# A minibinder against a nuclear transport factor 2 family protein

The surface this binder covered was built from a helix, several strands and the loops around them, with aromatic side chains set among polar and charged ones. It belonged to our target, a nuclear transport factor 2 family protein from Microbacteriaceae. All structures and binding changes here were computed by a structure prediction model, and none was measured.

The target sequence: MPARAAAPDGYRGALDAYIAGTNTHDFDHVRPLLHPDVVFRFSDTDCTTLLAAQHYFENTWSVVQDEHYEAVDVAWRVPTPTTAIASYTYRWAGVIDGERRSGSGRATNVFVTGTDGRWVLAHEHLSPAP

The starting binder, 91 residues long: MNWDQVVFALLGLFGVQIRHMDPEQAKELARERSRKLSAEELRRLVRADRERARQIVEAGERVAREEAGELSPEDLAFLREIVRRVREALA

Structure prediction before any mutation:
């Protein structure tokens, strides 16, 4: 079968790729999915550079062993042909200090069309469950 | 900073920056990590990040003074003890 270029509604694939990349626990698999000016708003800080974001992802993986991260109940809004907004419940599970733990919260992701026509993550906000 | 923010700052001082932090689980983890740290280990962490440590002391003392009634007895005891330990490590 021939290799395929990006799907017509590639923002859904971009979210899937971001979640899958996160679960590799290797920031080299996440970095190409991010807009160079991406902003992450985490519960305790904002990361406004790729280096700061990389530090947070890697620290999470170093603290949460065998971390698994997922997006469930994803709702999309597509206000323009180049902007897609995902709202979802995030869930995570892993081992911290020898004990299995898990948690959940709310995520907003904004995907935009990149310079090469592919969808990239430009903004993420994580907040507690209501 | 409120109590939850003090807890996140404590975790940061302990080298724990988890992007998807649940506040209740953050409190449990902060207590566990605090319990395992010797005075010498805490001093090293504080000296590596004096500004965060000062913020923790300032905010923690304010929370203990102004928001004590909003904390469980266990949380308040933890707050007072860890602020004392961080203050001593800053000296």
């Amino acid at each position: 079968m021939p290799a395929r270029a990006a799907a017509p509604d590639g923002y859904r694939g971009a979210l899937d790729a971001y979640i899958a990349g996160t679960n590799t626990h290797d920031f080299d698999h996440v970095r190409p999915l991010l807009h160079p000016d991406v902003v992450f708003r985490f519960s305790d800080t904002d990361c406004t550079t790729l280096l700061a974001a990389q530090h947070y992802f890697e620290n999470t993986w170093s603290v949460v062993q065998d971390e698994h991260y997922e997006a469930v109940d994803v709702a999309w809004r597509v206000p323009t042909p180049t902007t897609a907004i995902a709202s979802y419940t995030y869930r995570w599970a892993g081992v911290i200090d020898g004990e299995r733990r898990s948690g959940s919260g709310r995520a907003t992701n904004v995907f935009v069309t990149g310079t090469d026509g592919r969808w990239v993550l430009a903004h993420e906000h994580l907040s507690p469950a209501p | 900073m409120n109590w939850d923010q003090v807890v996140f700052a404590l975790l940061g001082l302990f080298g724990v920056q988890i992007r998807h932090m649940d506040p209740e689980q953050a409190k449990e983890l902060a207590r566990e990590r605090s319990r395992k740290l010797s005075a010498e280990e805490l001093r090293r962490l504080v000296r590596a990040d004096r500004e965060r440590a000062r913020q923790i002391v300032e905010a923690g003392e304010r929370v203990a003074r102004e928001e004590a009634g909003e904390l469980s007895p266990e949380d308040l005891a933890f707050l007072r003890e860890i602020v004392r330990r961080v203050r001593e490590a800053l000296a």

The binder's first helix rested Phe8 on the target's Ser43 and Asp44. A loop running through binder residues 15 to 21 then crossed from the target's helix to its strands, and the binder's second helix lay near the target's Ile96, Asp97 and Arg101. Each trial changed the binder and was compared with the best design so far, initially this one.

## Trial 1: Gln17Pro and Ile18Pro

We began with two prolines in the loop. Gln17 had hydrogen-bonded to the target's His55 and Asn59 and lain against Tyr56, while Ile18 touched Val63 and Val64.

In this variant, the binder's predicted hold on the target was weaker. Pro17 stayed beside Tyr56 and Asn59 without the hydrogen bonds, and Pro18 moved to Ser43 and Asp44. Proline restricts the backbone and lacks an amide hydrogen, so the pair probably distorted the loop.

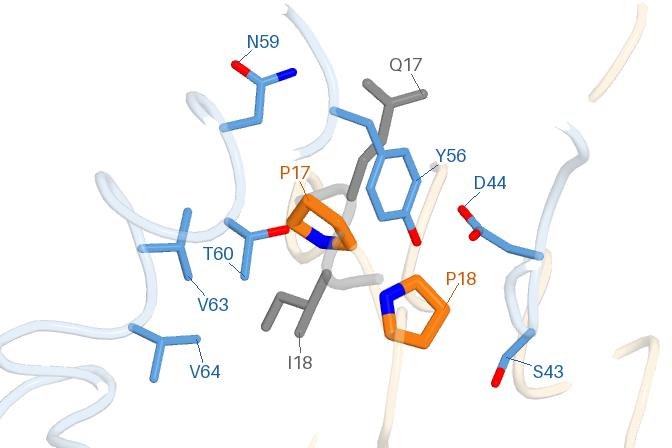
Gln17Pro and Ile18Pro near the target's Tyr56, Asn59 and Val63, with old side chains gray, new ones orange and target residues blue. The close-ups each come from a single predicted structure, whose polar contacts are dashed; the text goes by what most predictions agree on, which may be fewer bonds.

## Trial 2: Ile18Lys and His20Lys

Lysines replaced Ile18, beside the two target valines, and His20. The histidine had nestled among the target's Thr60, Tyr69, Tyr90 and Trp92, hydrogen-bonding to Glu67, Trp92 and, through its backbone, Tyr90.

The pair seemed to hurt predicted binding badly, and the model could not place the binder with confidence. Burying positive charge among valines and aromatic rings may have been costly, though we could not assign the damage to either lysine.

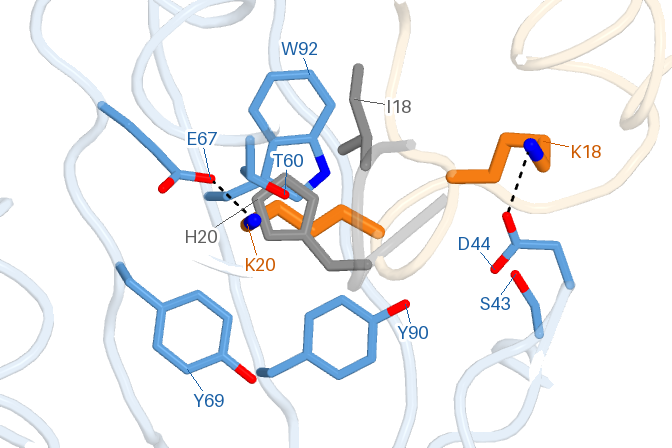
Ile18Lys and His20Lys with the target's Glu67, Tyr69, Tyr90 and Trp92.

## Trial 3: Gln17His

Here Gln17, the neighbor of the target's His55, Tyr56 and Asn59, became histidine.

According to the structural model, Gln17His left binding about the same. His17 hydrogen-bonded to Tyr56 instead of His55, and its backbone bonded to Asn59 and Thr60. One polar side chain could apparently stand in for another, and the starting design stayed in place.

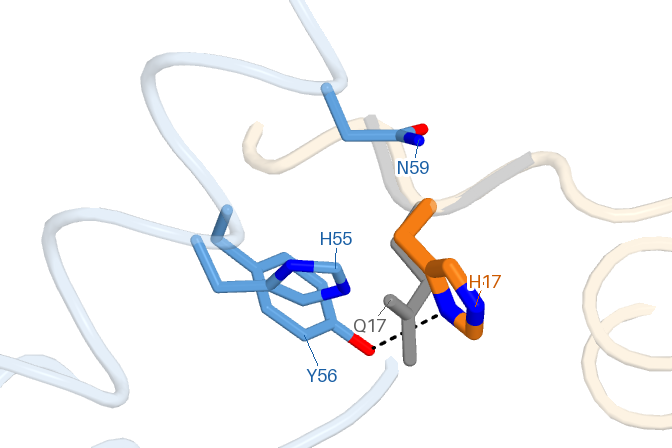
Gln17His beside the target's His55, Tyr56 and Asn59.

## Trial 4: Arg19Ala

Arg19 had stretched past the target's Phe42, Phe57, Thr60 and Tyr69 and formed a salt bridge with Glu67. This change cut it to a methyl group.

With Arg19Ala, the modelled binder appeared to bind less tightly. Alanine touched only Phe42 and Tyr56. Arginine offers a long stem for aromatic rings to lie against and a charged tip for an acid, and losing both probably explained the decline.

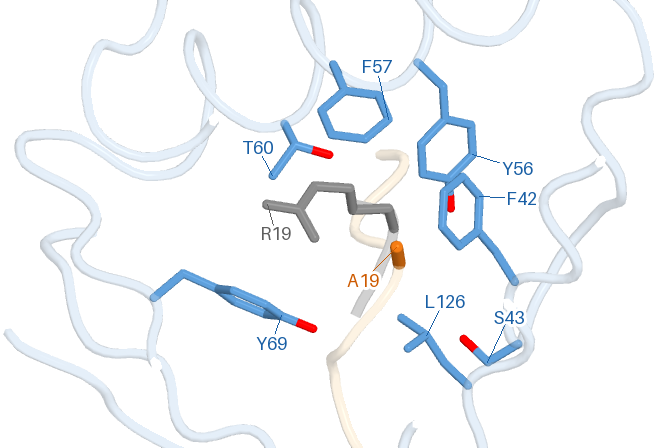
Arg19Ala among the target's Phe42, Tyr56, Phe57 and Tyr69.

## Trial 5: Ile18Asn and Arg19Leu

Next, asparagine replaced the isoleucine on the target's Val63 and Val64, and leucine replaced the arginine paired with Glu67.

Put simply, the binder was predicted to stick less tightly. It shifted on the target, bringing Asn18 to Ser43 and Asp44, and Leu19 to Thr60 and Trp92. These new contacts apparently did not make up for the lost valine contacts and salt bridge.

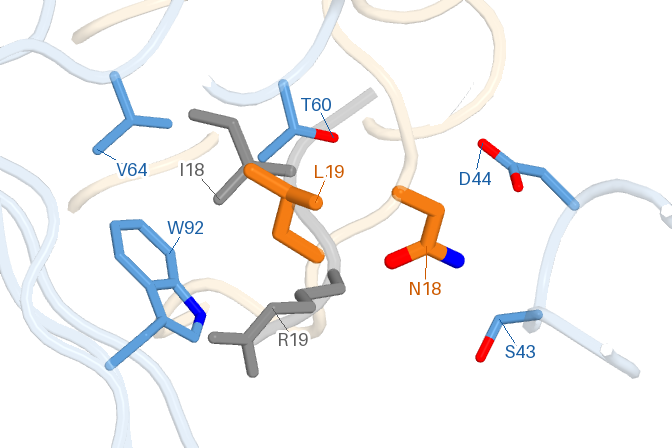
Ile18Asn and Arg19Leu near the target's Asp44, Thr60 and Trp92, with the old binder laid onto the new pose.

## Trial 6: Met21Tyr

Met21, which had only grazed the target's Ser43, became tyrosine.

In the Met21Tyr variant, the computed hold on the target was much weaker. Tyr21 reached Ser43, Ser127 and Pro128, and its backbone bonded to Tyr90, while the binder's His20 lost its own bond to that residue. The new contacts may have come at the price of the loop's register.

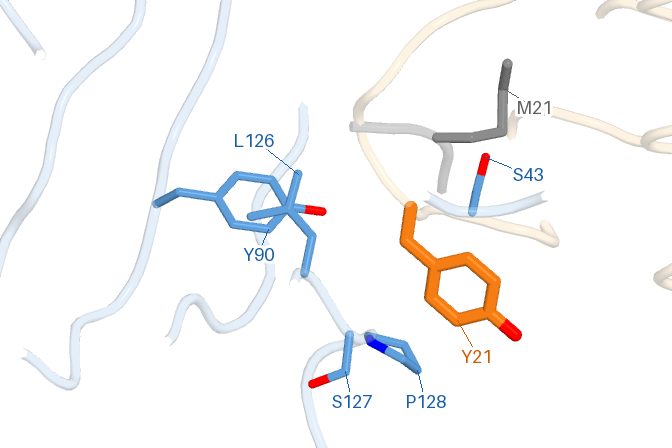
Met21Tyr with the target's Ser43, Tyr90, Ser127 and Pro128.

## Trial 7: Phe8Leu

In the first helix, Phe8 had covered the target's Ser43 and Asp44. Leucine kept the position hydrophobic without the ring.

This change seemed to hurt binding in the model. Leu8 touched Asp44 but no longer Ser43, suggesting that a broad, flat side chain spanned this target loop better.

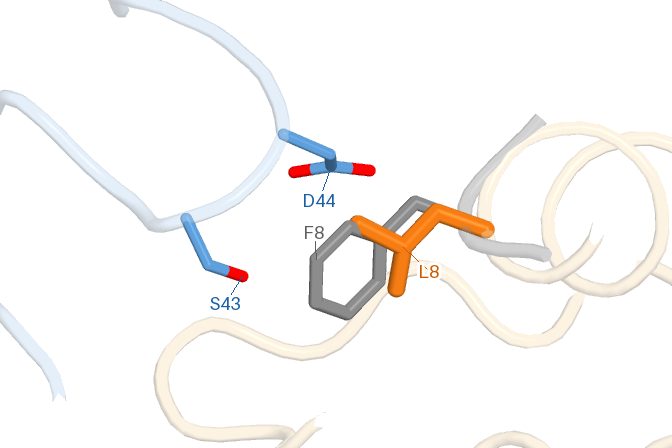
Phe8Leu beside the target's Ser43 and Asp44.

## Trial 8: Phe8Leu and Met21Val

The same removal of the ring from the target's Ser43 and Asp44 was paired with valine in place of Met21, at the fringe of Ser43.

According to the structural model, the pair decreased binding. Leu8 again reached only Asp44, and Val21 hardly met Ser43. Since Phe8Leu alone had a similar effect, we learned little about valine beyond its failure to compensate.

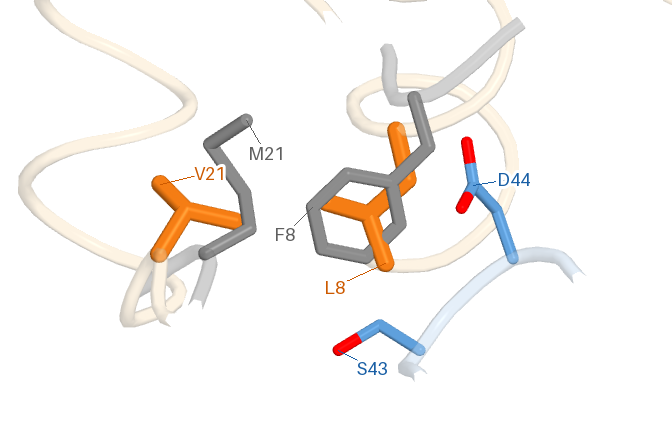
Phe8Leu and Met21Val near the target's Ser43 and Asp44.

## Trial 9: Ile18Thr

Ile18, resting on the target's Val63 and Val64, became threonine, which is similarly branched but smaller and polar.

With Ile18Thr, the binder appeared to bind less tightly in the prediction. Thr18 touched Thr60 and Val63 but left Val64, and the binder's Val16 slipped off Val63. The valine patch probably favored a larger, nonpolar partner.

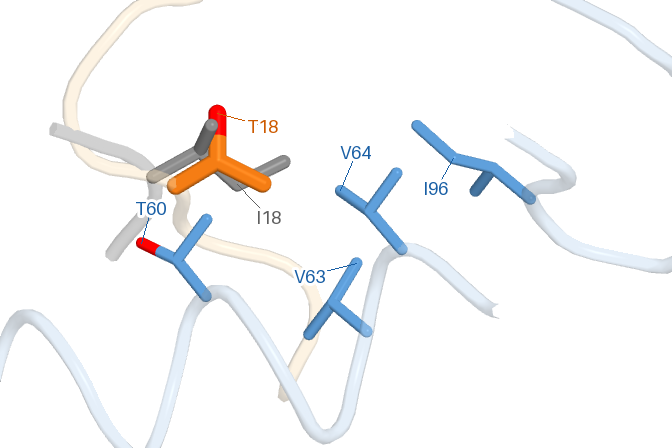
Ile18Thr with the target's Thr60, Val63 and Val64.

## Trial 10: Met21Leu and Glu32Ala

Leucine replaced Met21, near the target's Ser43, and alanine replaced Glu32. That glutamate had formed a salt bridge with the target's Arg101 while sitting close to the like-charged Glu99.

Simply put, the binder was expected to stick about as before, and neither change was kept. Leu21 bonded to Ser43 through its backbone, and Ala32 scarcely reached Arg101. Removing an attraction and a repulsion together may have balanced out, or the two changes may have offset each other.

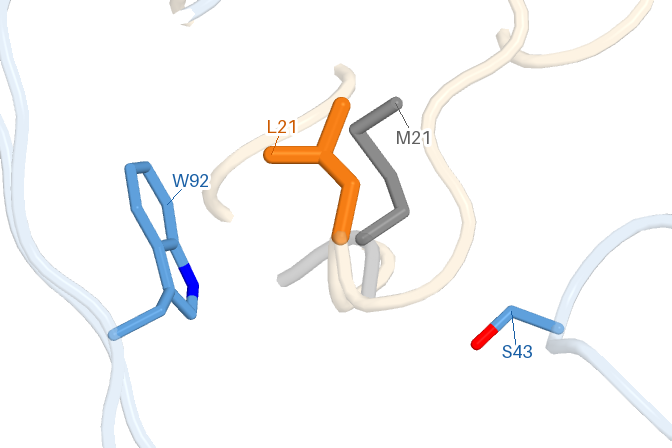
Met21Leu near the target's Ser43 and Trp92.

## Trial 11: Arg33Ile

Arg33, in the second helix, had formed a salt bridge with the target's Asp97. It became isoleucine.

In this variant, the modelled hold on the target was weaker. Ile33 found no lasting partner, and the binder's Gly15 and Gln17 lost contacts along the target's helix. The salt bridge may have helped keep the whole binder seated.

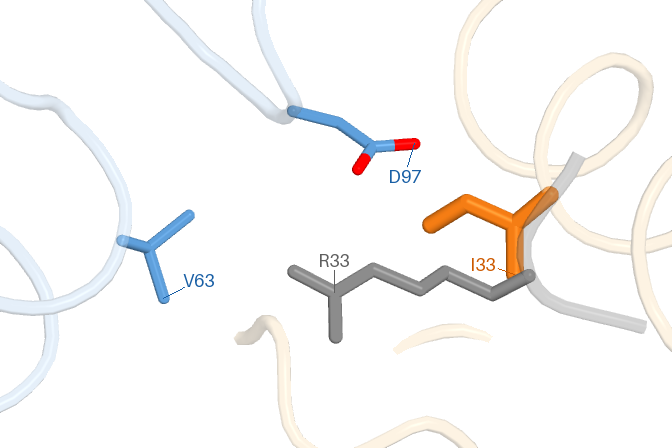
Arg33Ile with the target's Val63 and Asp97.

## Trial 12: Met21Ser

We returned to Met21, with its faint contact to the target's Ser43, and this time it became a small, polar serine.

Met21Ser seemed to hurt predicted binding severely. Ser21 hydrogen-bonded to Tyr90 and the backbone of Ser127, while the binder's Gly15 lost Asn59 and His20 lost Thr60. Like tyrosine, serine drew this position toward Tyr90 and Ser127, perhaps pulling the loop out of its preferred shape.

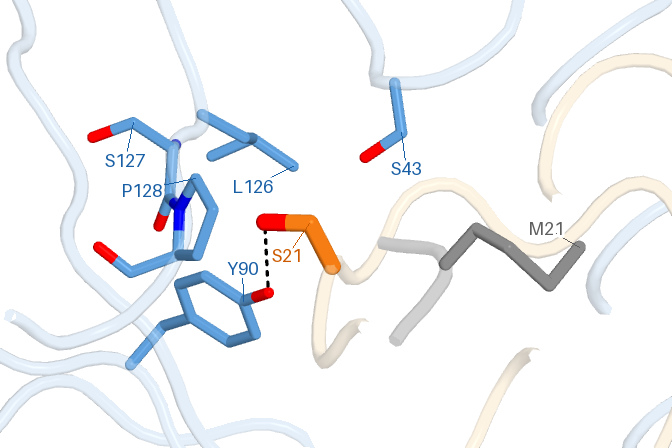
Met21Ser with the target's Tyr90, Ser127 and Pro128.

## Trial 13: Arg19Leu

Leucine alone now replaced Arg19, which had lain among the target's Phe42, Phe57 and Tyr69 and paired with Glu67.

According to the structural model, Arg19Leu greatly decreased binding, leaving no reliable placement for the binder. Together with the alanine result, this suggested that the site needed arginine's reach and charge. The contacts did not explain why leucine had done less harm alongside Ile18Asn.

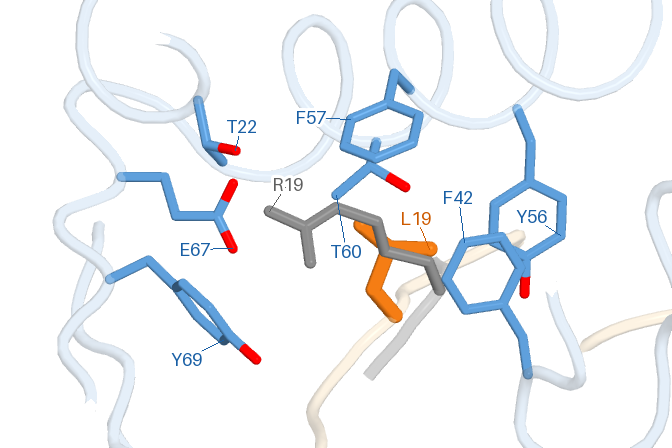
Arg19Leu among the target's Phe42, Phe57, Glu67 and Tyr69.

## Trial 14: Phe8Ile

Phe8, lying over the target's Ser43 and Asp44, became isoleucine.

With Phe8Ile, the computed binding appeared less tight. Like leucine, isoleucine kept only Asp44, and the binder's Arg19 switched its salt bridge from the target's Glu67 to Glu124. Both aliphatic replacements thus pointed to the value of a ring.

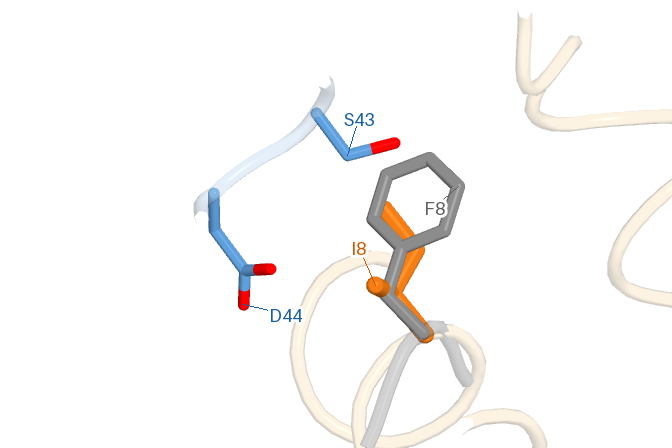
Phe8Ile beside the target's Ser43 and Asp44.

## Trial 15: Arg33Glu

This change reversed the charge of Arg33, the partner of the target's Asp97.

In short, Arg33Glu was predicted to make the binder stick less tightly. Glu33 put one negative charge beside another, and the binder's Gly15 and Gln17 again lost contacts. Since neutral isoleucine had fared similarly, the missing salt bridge was a likelier cause than repulsion alone.

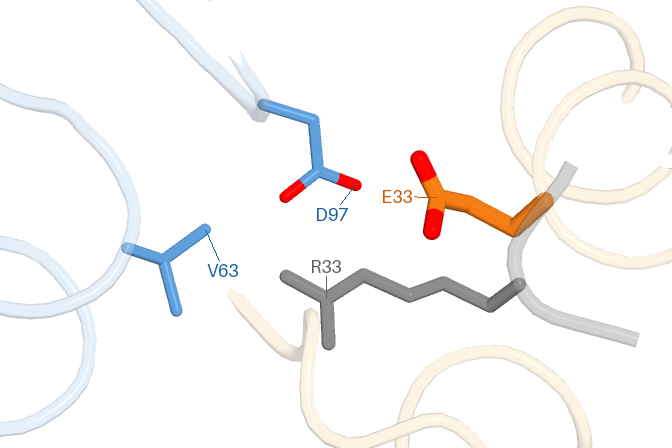
Arg33Glu with the target's Val63 and Asp97.

## Trial 16: Phe8Tyr and His20Gly

Phe8, on the target's Ser43 and Asp44, gained a hydroxyl. His20 lost its entire side chain, which had met the target's Thr60, Glu67, Tyr69, Tyr90 and Trp92.

In this variant, the predicted hold on the target was stronger, and it became the best design so far. Tyr8 retained both neighbors, and the backbone of Gly20 bonded to Tyr90 and Trp92. New backbone hydrogen bonds also joined the binder's Gln17 to the target's Thr60, and Ile18 to Tyr56. Glycine's small size and flexibility may have let the loop settle, but neither change was tested alone.

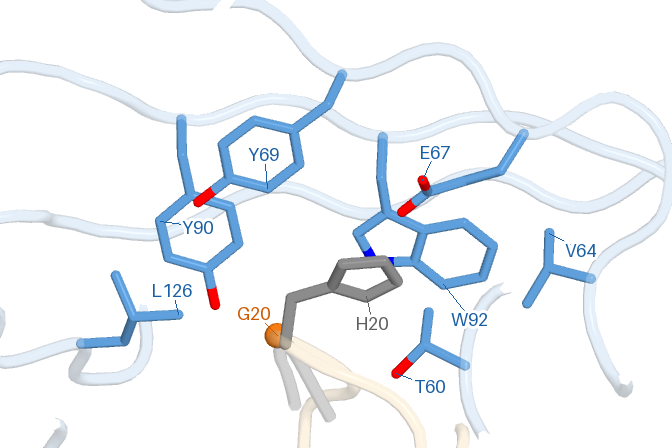
His20Gly among the target's Glu67, Tyr69, Tyr90 and Trp92.

## Trial 17: Ile18Asp

With Tyr8 and Gly20 carried forward, Ile18 became aspartate. It had still touched the target's Val63 and Val64, with its backbone bonded to Tyr56.

Ile18Asp seemed to hurt modelled binding greatly, and no trustworthy arrangement of the complex emerged. A carboxylate is costly to strip of water, and valines offer it nothing in return, which plausibly made it worse than threonine.

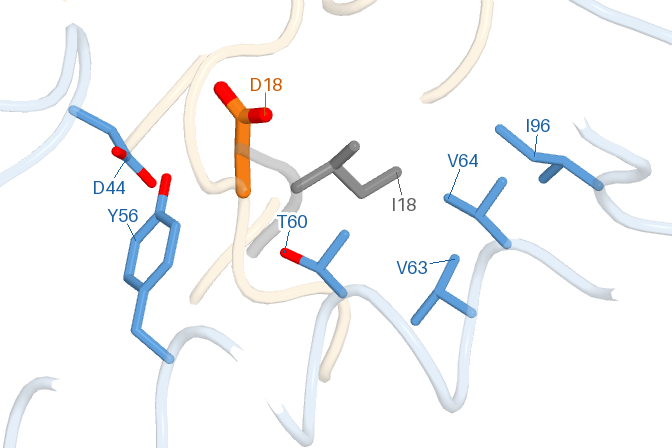
Ile18Asp near the target's Tyr56, Val63 and Val64, with the variant laid onto the earlier design's pose.

## Trial 18: Met21Leu

In the best design so far, Met21 now rested against the target's Trp92. It became leucine, this time with Glu32 intact.

According to the structural model, Met21Leu increased binding, and it was carried forward. Leu21 only brushed Ser43 and Trp92, so the contacts did not explain the gain. A less flexible nonpolar side chain may have steadied the loop. Its earlier, neutral showing had come with Glu32Ala and without Tyr8 and Gly20, so context could have mattered.

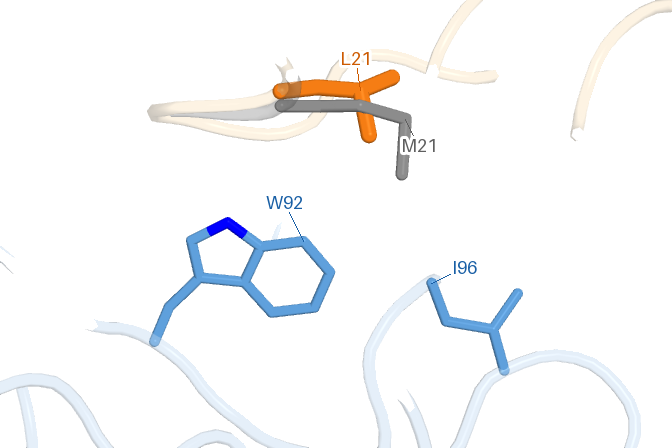
Met21Leu with the target's Trp92 and Ile96.

## Trial 19: Tyr8Leu and Ile18Leu

Leucines replaced Tyr8, on the target's Ser43 and Asp44, and Ile18, on Val63 and Val64.

With this pair, the binder appeared to bind far less tightly in the model. Leu8 had no stable contact, and Leu18 traded Val63 for Trp92, its backbone bonding to Asp44. The binder's Gln17 also lost its backbone pairing with the target's Thr60. Losing the ring probably contributed, as before, but the share due to Ile18Leu remained unknown.

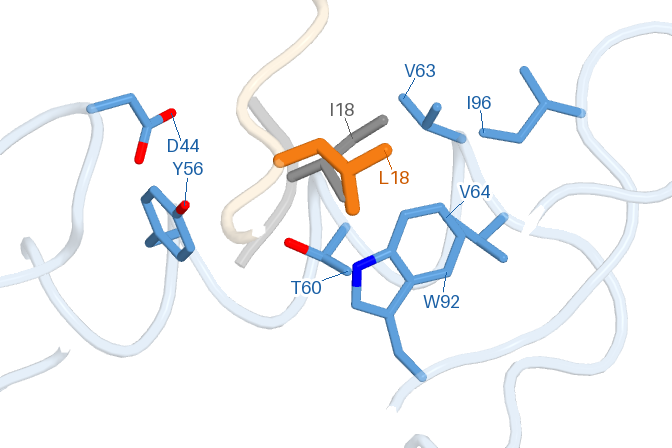
Ile18Leu among the target's Asp44, Val63, Val64 and Trp92.

## The final design

The best design overall came from trial 18 and carried Phe8Tyr, His20Gly and Met21Leu. It was predicted to bind far better than the start, with a confidently modelled interface.

Its sequence: MNWDQVVYALLGLFGVQIRGLDPEQAKELARERSRKLSAEELRRLVRADRERARQIVEAGERVAREEAGELSPEDLAFLREIVRRVREALA

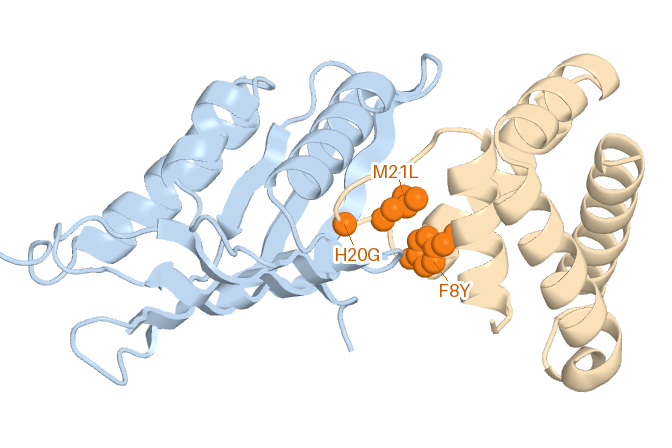
The whole final complex, with the target pale blue, the binder pale orange and the side chains that differ from the start as orange spheres.

## What this target wants from a binder

The predictions favored a loop held by backbone hydrogen bonds to the target's Tyr56, Asn59, Thr60, Tyr90 and Trp92. At its center, binder position 19 called for arginine, reaching past Phe42, Phe57 and Tyr69 to Glu67. Position 18 did best with isoleucine on Val63 and Val64, while position 17 accepted glutamine or histidine. Glycine at 20, introduced together with tyrosine at 8, and leucine at 21 completed the favored loop.

On either side, the model preferred an aromatic ring at binder position 8, over the target's Ser43 and Asp44, and arginine at 33, opposite Asp97. The binder's Glu28 and Glu32 also paired with the target's Arg101, though their separate worth was untested.

The predictions argued against polar or charged residues at 18, short nonpolar ones at 19, tyrosine or serine at 21, aliphatic ones at 8 and loss of the positive charge at 33. Paired prolines at 17 and 18 and paired lysines at 18 and 20 were also disfavored. Throughout, added side-chain contacts appeared to matter less than a loop that stayed well seated.